Substitutions in a minibinder against the REDY-like protein HapK

A threonine near the end of a helix sits in the middle of this site, offering a hydroxyl for hydrogen bonding and a methyl group for packing. It belongs to our target, the REDY-like protein HapK from Streptosporangiales, and facing it is a helical minibinder of 89 residues.

Target sequence: MQQNSPCLEPLRSGGAPPEPVPAARRNGEKRVQKVYALYKLKPGVTAEEYVEWSKTVDQEITRRQPCVRSFRVFQLAGSRGGPSPWDVVEDIEVESWDAWQECLTTPEMADVVAGFRKMVDRESAITVFGSEIA

Starting binder: NAIFEIFREAWAELTPQEQQFLRIIYRAFARQAERNPPATLEEAEALIEEIFDRLEAATFFSEEEARELRRVRRVMRRLLRRERRALAQ

This is the structural model for those sequences.
Amino acid sequence: MQQNSPCLEPLRSGGAPPEPVPAARRNGEKRVQKVYALYKLKPGVTAEEYVEWSKTVDQEITRRQPCVRSFRVFQLAGSRGGPSPWDVVEDIEVESWDAWQECLTTPEMADVVAGFRKMVDRESAITVFGSEIA
Amino acid sequence: NAIFEIFREAWAELTPQEQQFLRIIYRAFARQAERNPPATLEEAEALIEEIFDRLEAATFFSEEEARELRRVRRVMRRLLRRERRALAQ
């Protein structure tokens, strides 16, 4: 029986084989990381259609993921001096950027990714992440 | 474990930037395999391919990042194919 702290190595045997990929440097803290995703909707996608999908698919599934501490989605109304360059911002707090990326590869998130691809102008999309300045 | 050794070998061939992608693929594979263990090399390969597909679908990569991810994928495919041939003999 294997016990070890890295849940990242399910294939390790009772003899402690070397890790095939060095463990990501951990911050050793419970601090969350912020992820901001900004994007426009594809031509033809209405705000109403997006809002319905966001509330019933995206928010329902994403908020249940173990690595997600909070998930809020905002329609952007404008910018100083004009219209907003993006239609939507997602404000996400996750355990880590790596955990968020891993989460996106899971079957549980498949409907979210599919809906995102259907509604979002991918050329407009950016994702940034970071930590609070404290 | 043959899959474990394949990830180690791939890591050694990759640049630091490419290694960051491999880490994500490995972490995703390890977690998902723990929940639903693949029974064969072919099933493990399929899971790895799904993880690559999902990461690419969910992320908009720069041209340079996309090139790096494609190289990581090529290296993994080569090593997995080699292992499949070894088992078939």
């Amino acid at each position: 029986m294997q016990q070890n702290s890295p849940c990242l190595e399910p294939l390790r045997s009772g003899g402690a084989p070397p890790e095939p990929v060095p463990a990501a440097r951990r911050n050793g803290e419970k601090r969350v990381q912020k992820v901001y995703a900004l994007y426009k909707l594809k031509p033809g996608v209405t705000a109403e259609e997006y809002v319905e999908w966001s509330k019933t698919v995206d928010q329902e599934i994403t908020r249940r993921q173990p690595c997600v501490r909070s998930f809020r989605v905002f329609q952007l109304a404008g910018s100083r001096g004009g219209p907003s360059p993006w239609d939507v911002v997602e404000d996400i707090e996750v355990e880590s950027w790596d955990a968020w990326q891993e989460c996106l590869t899971t079957p549980e998130m498949a409907d979210v990714v599919a809906g995102f691809r259907k509604m979002v102008d991918r050329e407009s999309a950016i994702t940034v992440f970071g930590s609070e300045i404290a | 474990n043959a899959i474990f050794e394949i990830f180690r070998e791939a890591w050694a061939e990759l640049t630091p930037q490419e290694q960051q992608f491999l880490r994500i693929i490995y972490r995703a594979f390890a977690r998902q395999a723990e929940r639903n263990p693949p029974a064969t090399l072919e099933e493990a390969e399929a899971l790895i391919e799904e993880i690559f597909d999902r990461l690419e679908a969910a992320t908009f990569f720069s041209e340079e990042e996309a090139r790096e991810l494609r190289r990581v994928r090529r290296v993994m495919r080569r090593l997995l194919r080699r292992e499949r041939r070894a088992l078939a003999q």

That threonine is the target's Thr105, with acidic Glu102 and Glu108 and nonpolar Leu104, Val113 and Phe116 nearby. Every substitution below is in the binder, made on the running best. All structures and outcomes are computed, so take them as plausible estimates rather than measurements.

Design 1. A58L is predicted to destabilize the complex greatly. Ala58, on the binder's third helix, rests against target Leu104 and Val113, whereas the leucine variant cannot be placed reliably. Leucine is chemically reasonable for such a surface, and the contacts do not explain the loss. The starting design stays.

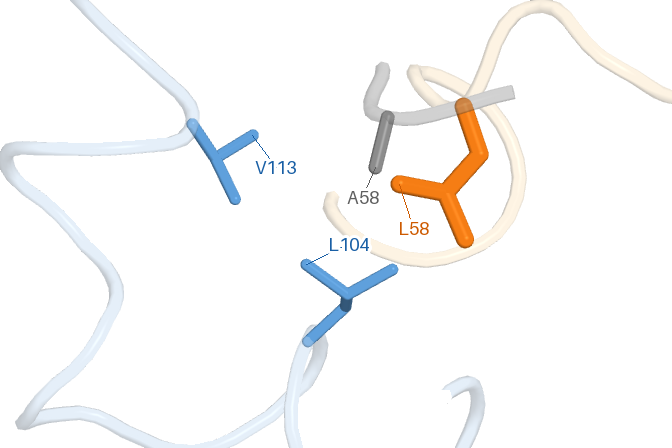
A58L beside target Leu104 and Val113, with the old side chain gray, the new one orange and target residues blue. In every panel, a dashed line is a polar contact in that particular model; some don't hold up in repeat predictions, and the text doesn't count them.

Design 2. Q32L is predicted to weaken binding and is dropped. From the binder's second helix, Gln32 hydrogen-bonds to both the backbone and side chain of target Thr105. A leucine side chain can do neither, which may be why no convincing arrangement emerges.

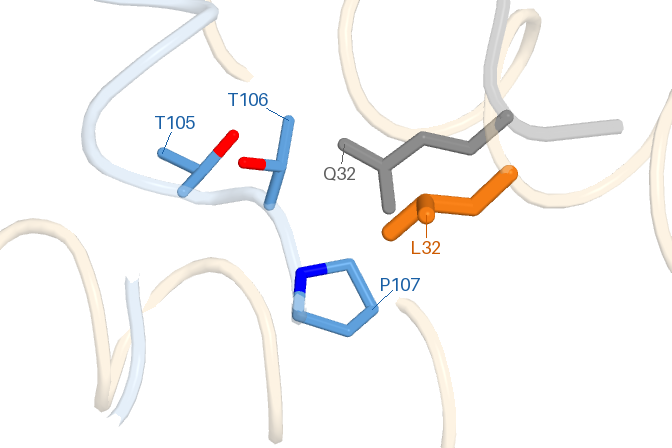
Q32L with target Thr105, Thr106 and Pro107.

Design 3. R23L/I24K is computed to be highly unfavorable. On the binder's second helix, Arg23 grazes target Asp98 and Ile24 leans on target Gln101. The substitutions reverse the order of charged and nonpolar side chains, and the docking becomes uncertain. Neither can be blamed alone, and neither is kept.

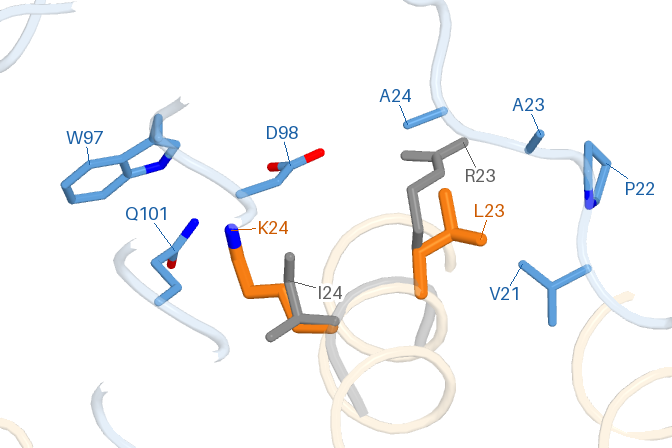
R23L/I24K laid onto the earlier pose, near target Trp97, Asp98 and Gln101.

Design 4. Y26F is predicted to be harmless, though no improvement. Tyr26 of the binder's second helix lies against target Glu9; without its hydroxyl, the ring has no persistent partner and the binder shifts. That contact seems to matter little, and tyrosine stays.

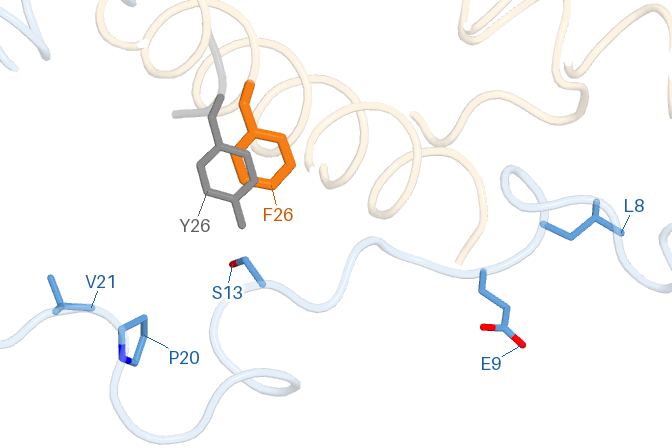
Y26F near target Glu9, Pro20 and Val21.

Design 5. F4N/R31K/A58L is predicted to strengthen binding and becomes the running best. In the first helix, binder Asn4 gives up a glancing contact with target Leu11, while in the second, Lys31 preserves the salt bridge to target Glu102. The binder shifts, and its Leu58 reaches beyond target Leu104 and Val113 to Met109, Val112 and Phe116. Better hydrophobic burial is a tempting explanation, but A58L alone fared badly, so the credit belongs to the combination.

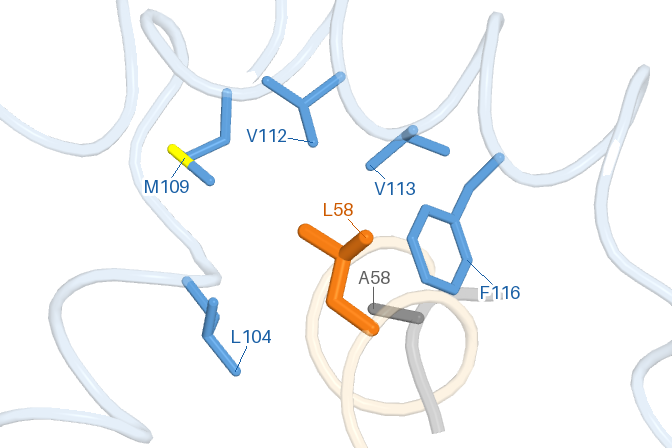
A58L among target Leu104, Met109, Val112, Val113 and Phe116.

Design 6. F60N is predicted to diminish binding sharply. In the loop after the binder's third helix, Phe60 covers target Phe116, Arg122, Ala125 and Ile126, and its backbone hydrogen-bonds to target Thr127. With the small, polar asparagine, the complex is poorly defined. This version of the binder may depend on the ring's packing, and it keeps phenylalanine.

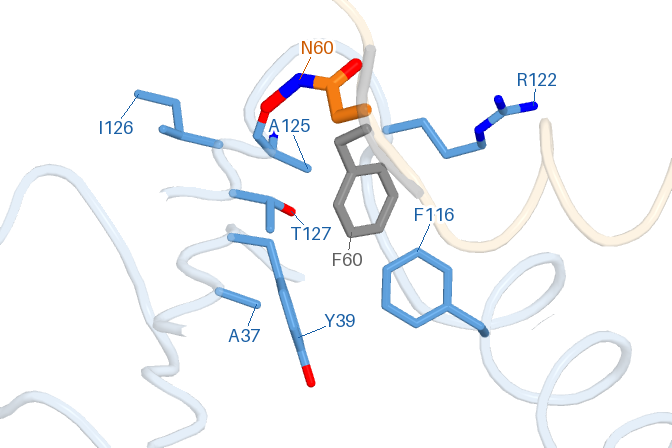
F60N with target Phe116, Arg122, Ala125, Ile126 and Thr127.

Design 7. K31I/E34T/F61Y is computed to be neutral, leaving the running best unchanged. Binder Ile31 forfeits the salt bridge to target Glu102, and position 34 on the same helix has no lasting contact either way. The binder's loop residue Tyr61 hydrogen-bonds to target Gln101, which phenylalanine only brushed. Gains and losses may cancel.

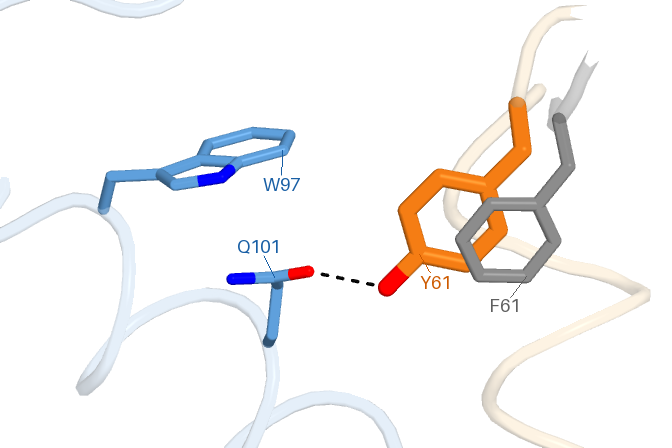
F61Y beside target Trp97 and Gln101.

Design 8. R54L is predicted to be very harmful and is discarded. Arg54, on the binder's third helix, hydrogen-bonds to the backbone of target Thr105 and Thr106 and also lies against target Val113. Arginine suits the carbonyls exposed where a helix ends. Leucine has no side-chain donor, which probably explains why the binder finds no dependable position.

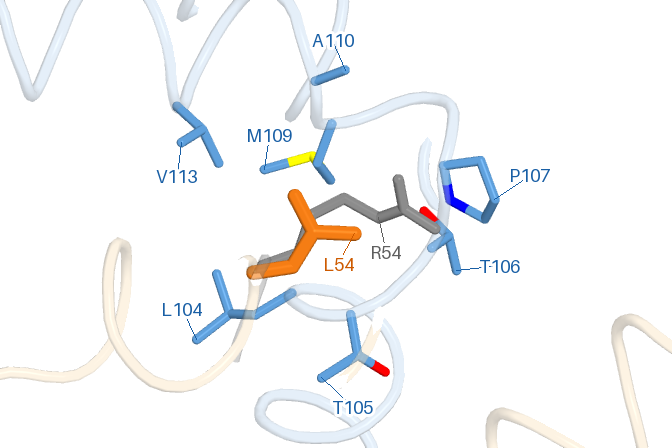
R54L with target Thr105, Thr106 and Val113.

Design 9. L55F is predicted to boost binding and is carried forward. This third-helix position meets target Gln101 and Thr105 both before and after, so the broader ring presumably fits the same surface better. Elsewhere, binder Arg54 picks up target Pro107, and the backbone of binder Thr59 hydrogen-bonds to target Arg122.

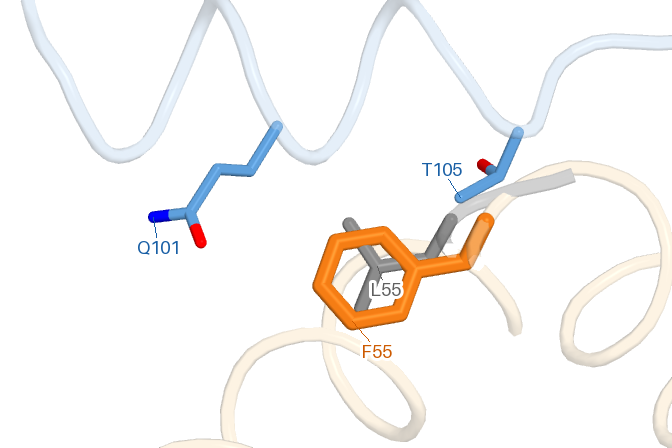
L55F against target Gln101 and Thr105.

Design 10. A28S is predicted to weaken binding markedly, so alanine stays. On the binder's second helix, Ala28 touches target Thr105, and serine turns that contact into a hydrogen bond. However, binder Gln32 loses its own bond to that threonine, and binder Phe60 parts from target Val120. The new bond may merely replace an old one, though that hardly explains so large a drop.

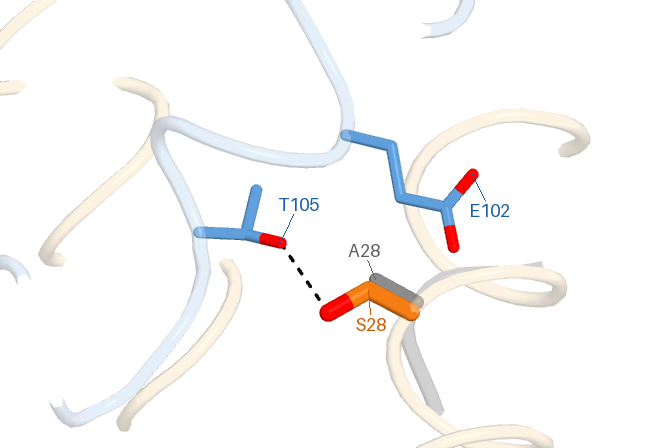
A28S near target Glu102 and Thr105.

Design 11. T40S/F55L is computed to be strongly unfavorable and is not kept. Binder loop position 40 loses a faint contact with target Leu8. Back as leucine, binder residue 55 retains target Thr105 but lets go of Gln101, and binder Ala28 slips off the threonine. This agrees with design 9, although T40S may share the blame.

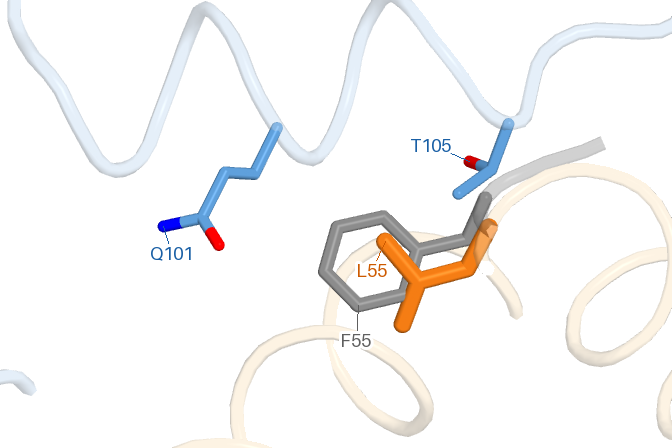
F55L beside target Gln101 and Thr105.

Design 12. A30E is predicted to leave binding about the same and is not adopted. Ala30, on the binder's second helix, only skims target Leu11. Glutamate there comes close to target Glu19, but the like charges cost nothing evident, perhaps because that target loop can adjust.

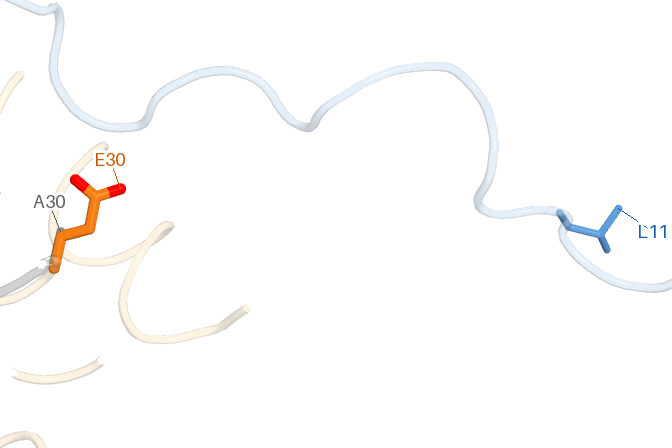
A30E with target Leu11.

Design 13. I24N/R54F is predicted to destabilize the complex severely, and the running best stands. Binder Ile24 had been lying along target Asp98 and Gln101, while binder Arg54 held the backbone of target Thr105 and Thr106. The variant has no trustworthy placement. Given design 8, losing arginine could be enough, leaving the effect of I24N unknown.

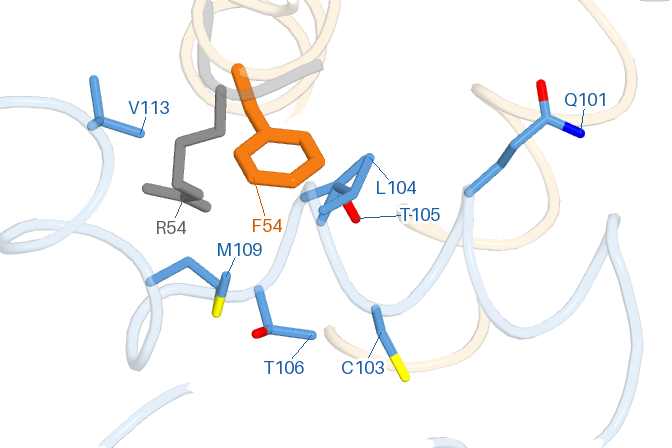
R54F laid onto the earlier pose, near target Thr105, Thr106, Met109 and Val113.

Design 14. T59A is predicted to be helpful and gives a new running best. At the end of the binder's third helix, this residue's backbone hydrogen bond moves from target Arg122 to Thr127, on a strand. Binder Ala57 also releases target Arg122, and binder Gln32 gains contact with target Pro107. Removing a branched side chain may let the main chain settle more comfortably.

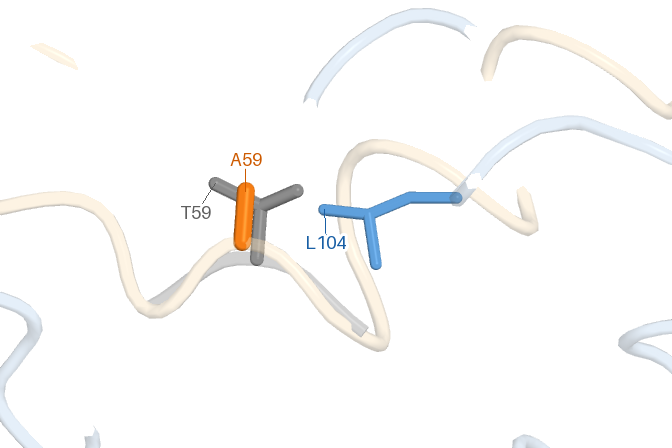
T59A with target Leu104.

Design 15. I24V/Q32W is predicted to diminish binding greatly and is set aside. The shorter binder Val24 keeps target Gln101 but loses Asp98 and Glu102. Binder Trp32 still meets target Pro107 but lacks glutamine's hydrogen bonds to target Thr105. The binder also shifts, with its Asn4 and Arg8 leaving target Pro20. Either substitution could be responsible.

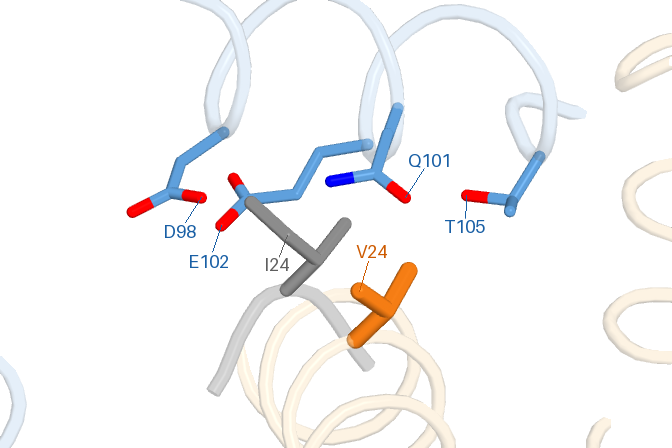
I24V near target Asp98, Gln101, Glu102 and Thr105.

Design 16. A28S/F60N is predicted to stabilize the complex and becomes the running best. Binder Ser28 again takes over from Gln32 in hydrogen-bonding to target Thr105. Binder Asn60 gives up target Ala37, Tyr39 and Phe116, keeps Ala125 and Ile126, and hydrogen-bonds to Thr127. Each substitution alone fared very badly in an earlier background. They may help each other, or Ala59 may position the loop to suit asparagine; the contacts do not settle it.

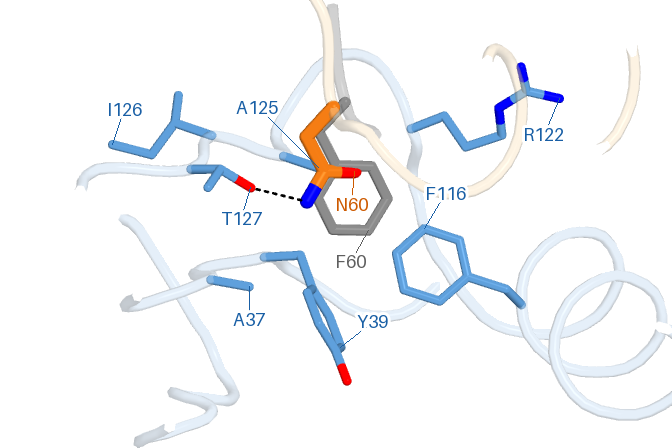
F60N among target Ala37, Tyr39, Phe116, Ala125, Ile126 and Thr127.

The best design overall is design 16, carrying F4N/A28S/R31K/L55F/A58L/T59A/F60N. It is computed to be far more favorable than the start, with a confidently modelled interface.

Final binder: NAINEIFREAWAELTPQEQQFLRIIYRSFAKQAERNPPATLEEAEALIEEIFDRFEALANFSEEEARELRRVRRVMRRLLRRERRALAQ

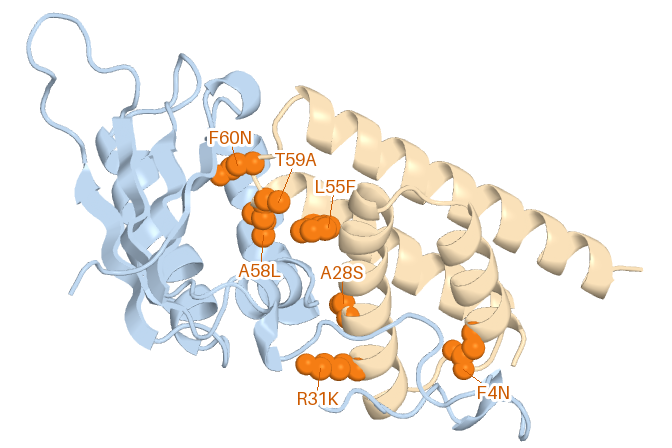
The whole final complex, with the target pale blue, the binder pale orange and side chains that differ from the start as orange spheres.

The predictions favor a binder that surrounds target Thr105 with both packing and hydrogen bonds. On the binder, that means arginine at 54 for the exposed target backbone, phenylalanine rather than leucine at 55, Ile51 alongside, and a polar partner for the hydroxyl, first Gln32 and eventually Ser28. On one flank, binder Leu58 covers the target's nonpolar patch around Val113. On the other, binder Arg23, Arg27 and Lys31 pair with target Asp98 or Glu102, beside binder Ile24. Toward target Thr127, the favored binder has a small alanine at 59 followed by asparagine.

The predictions argue against hydrophobic replacements at binder positions 32 and 54. They also suggest leaving binder Ile24 alone, although it was never changed by itself. Above all, avoid judging binder positions 28, 58 and 60 in isolation: the side chains they end up with are each predicted to be harmful when tried singly, yet all belong to the best combination.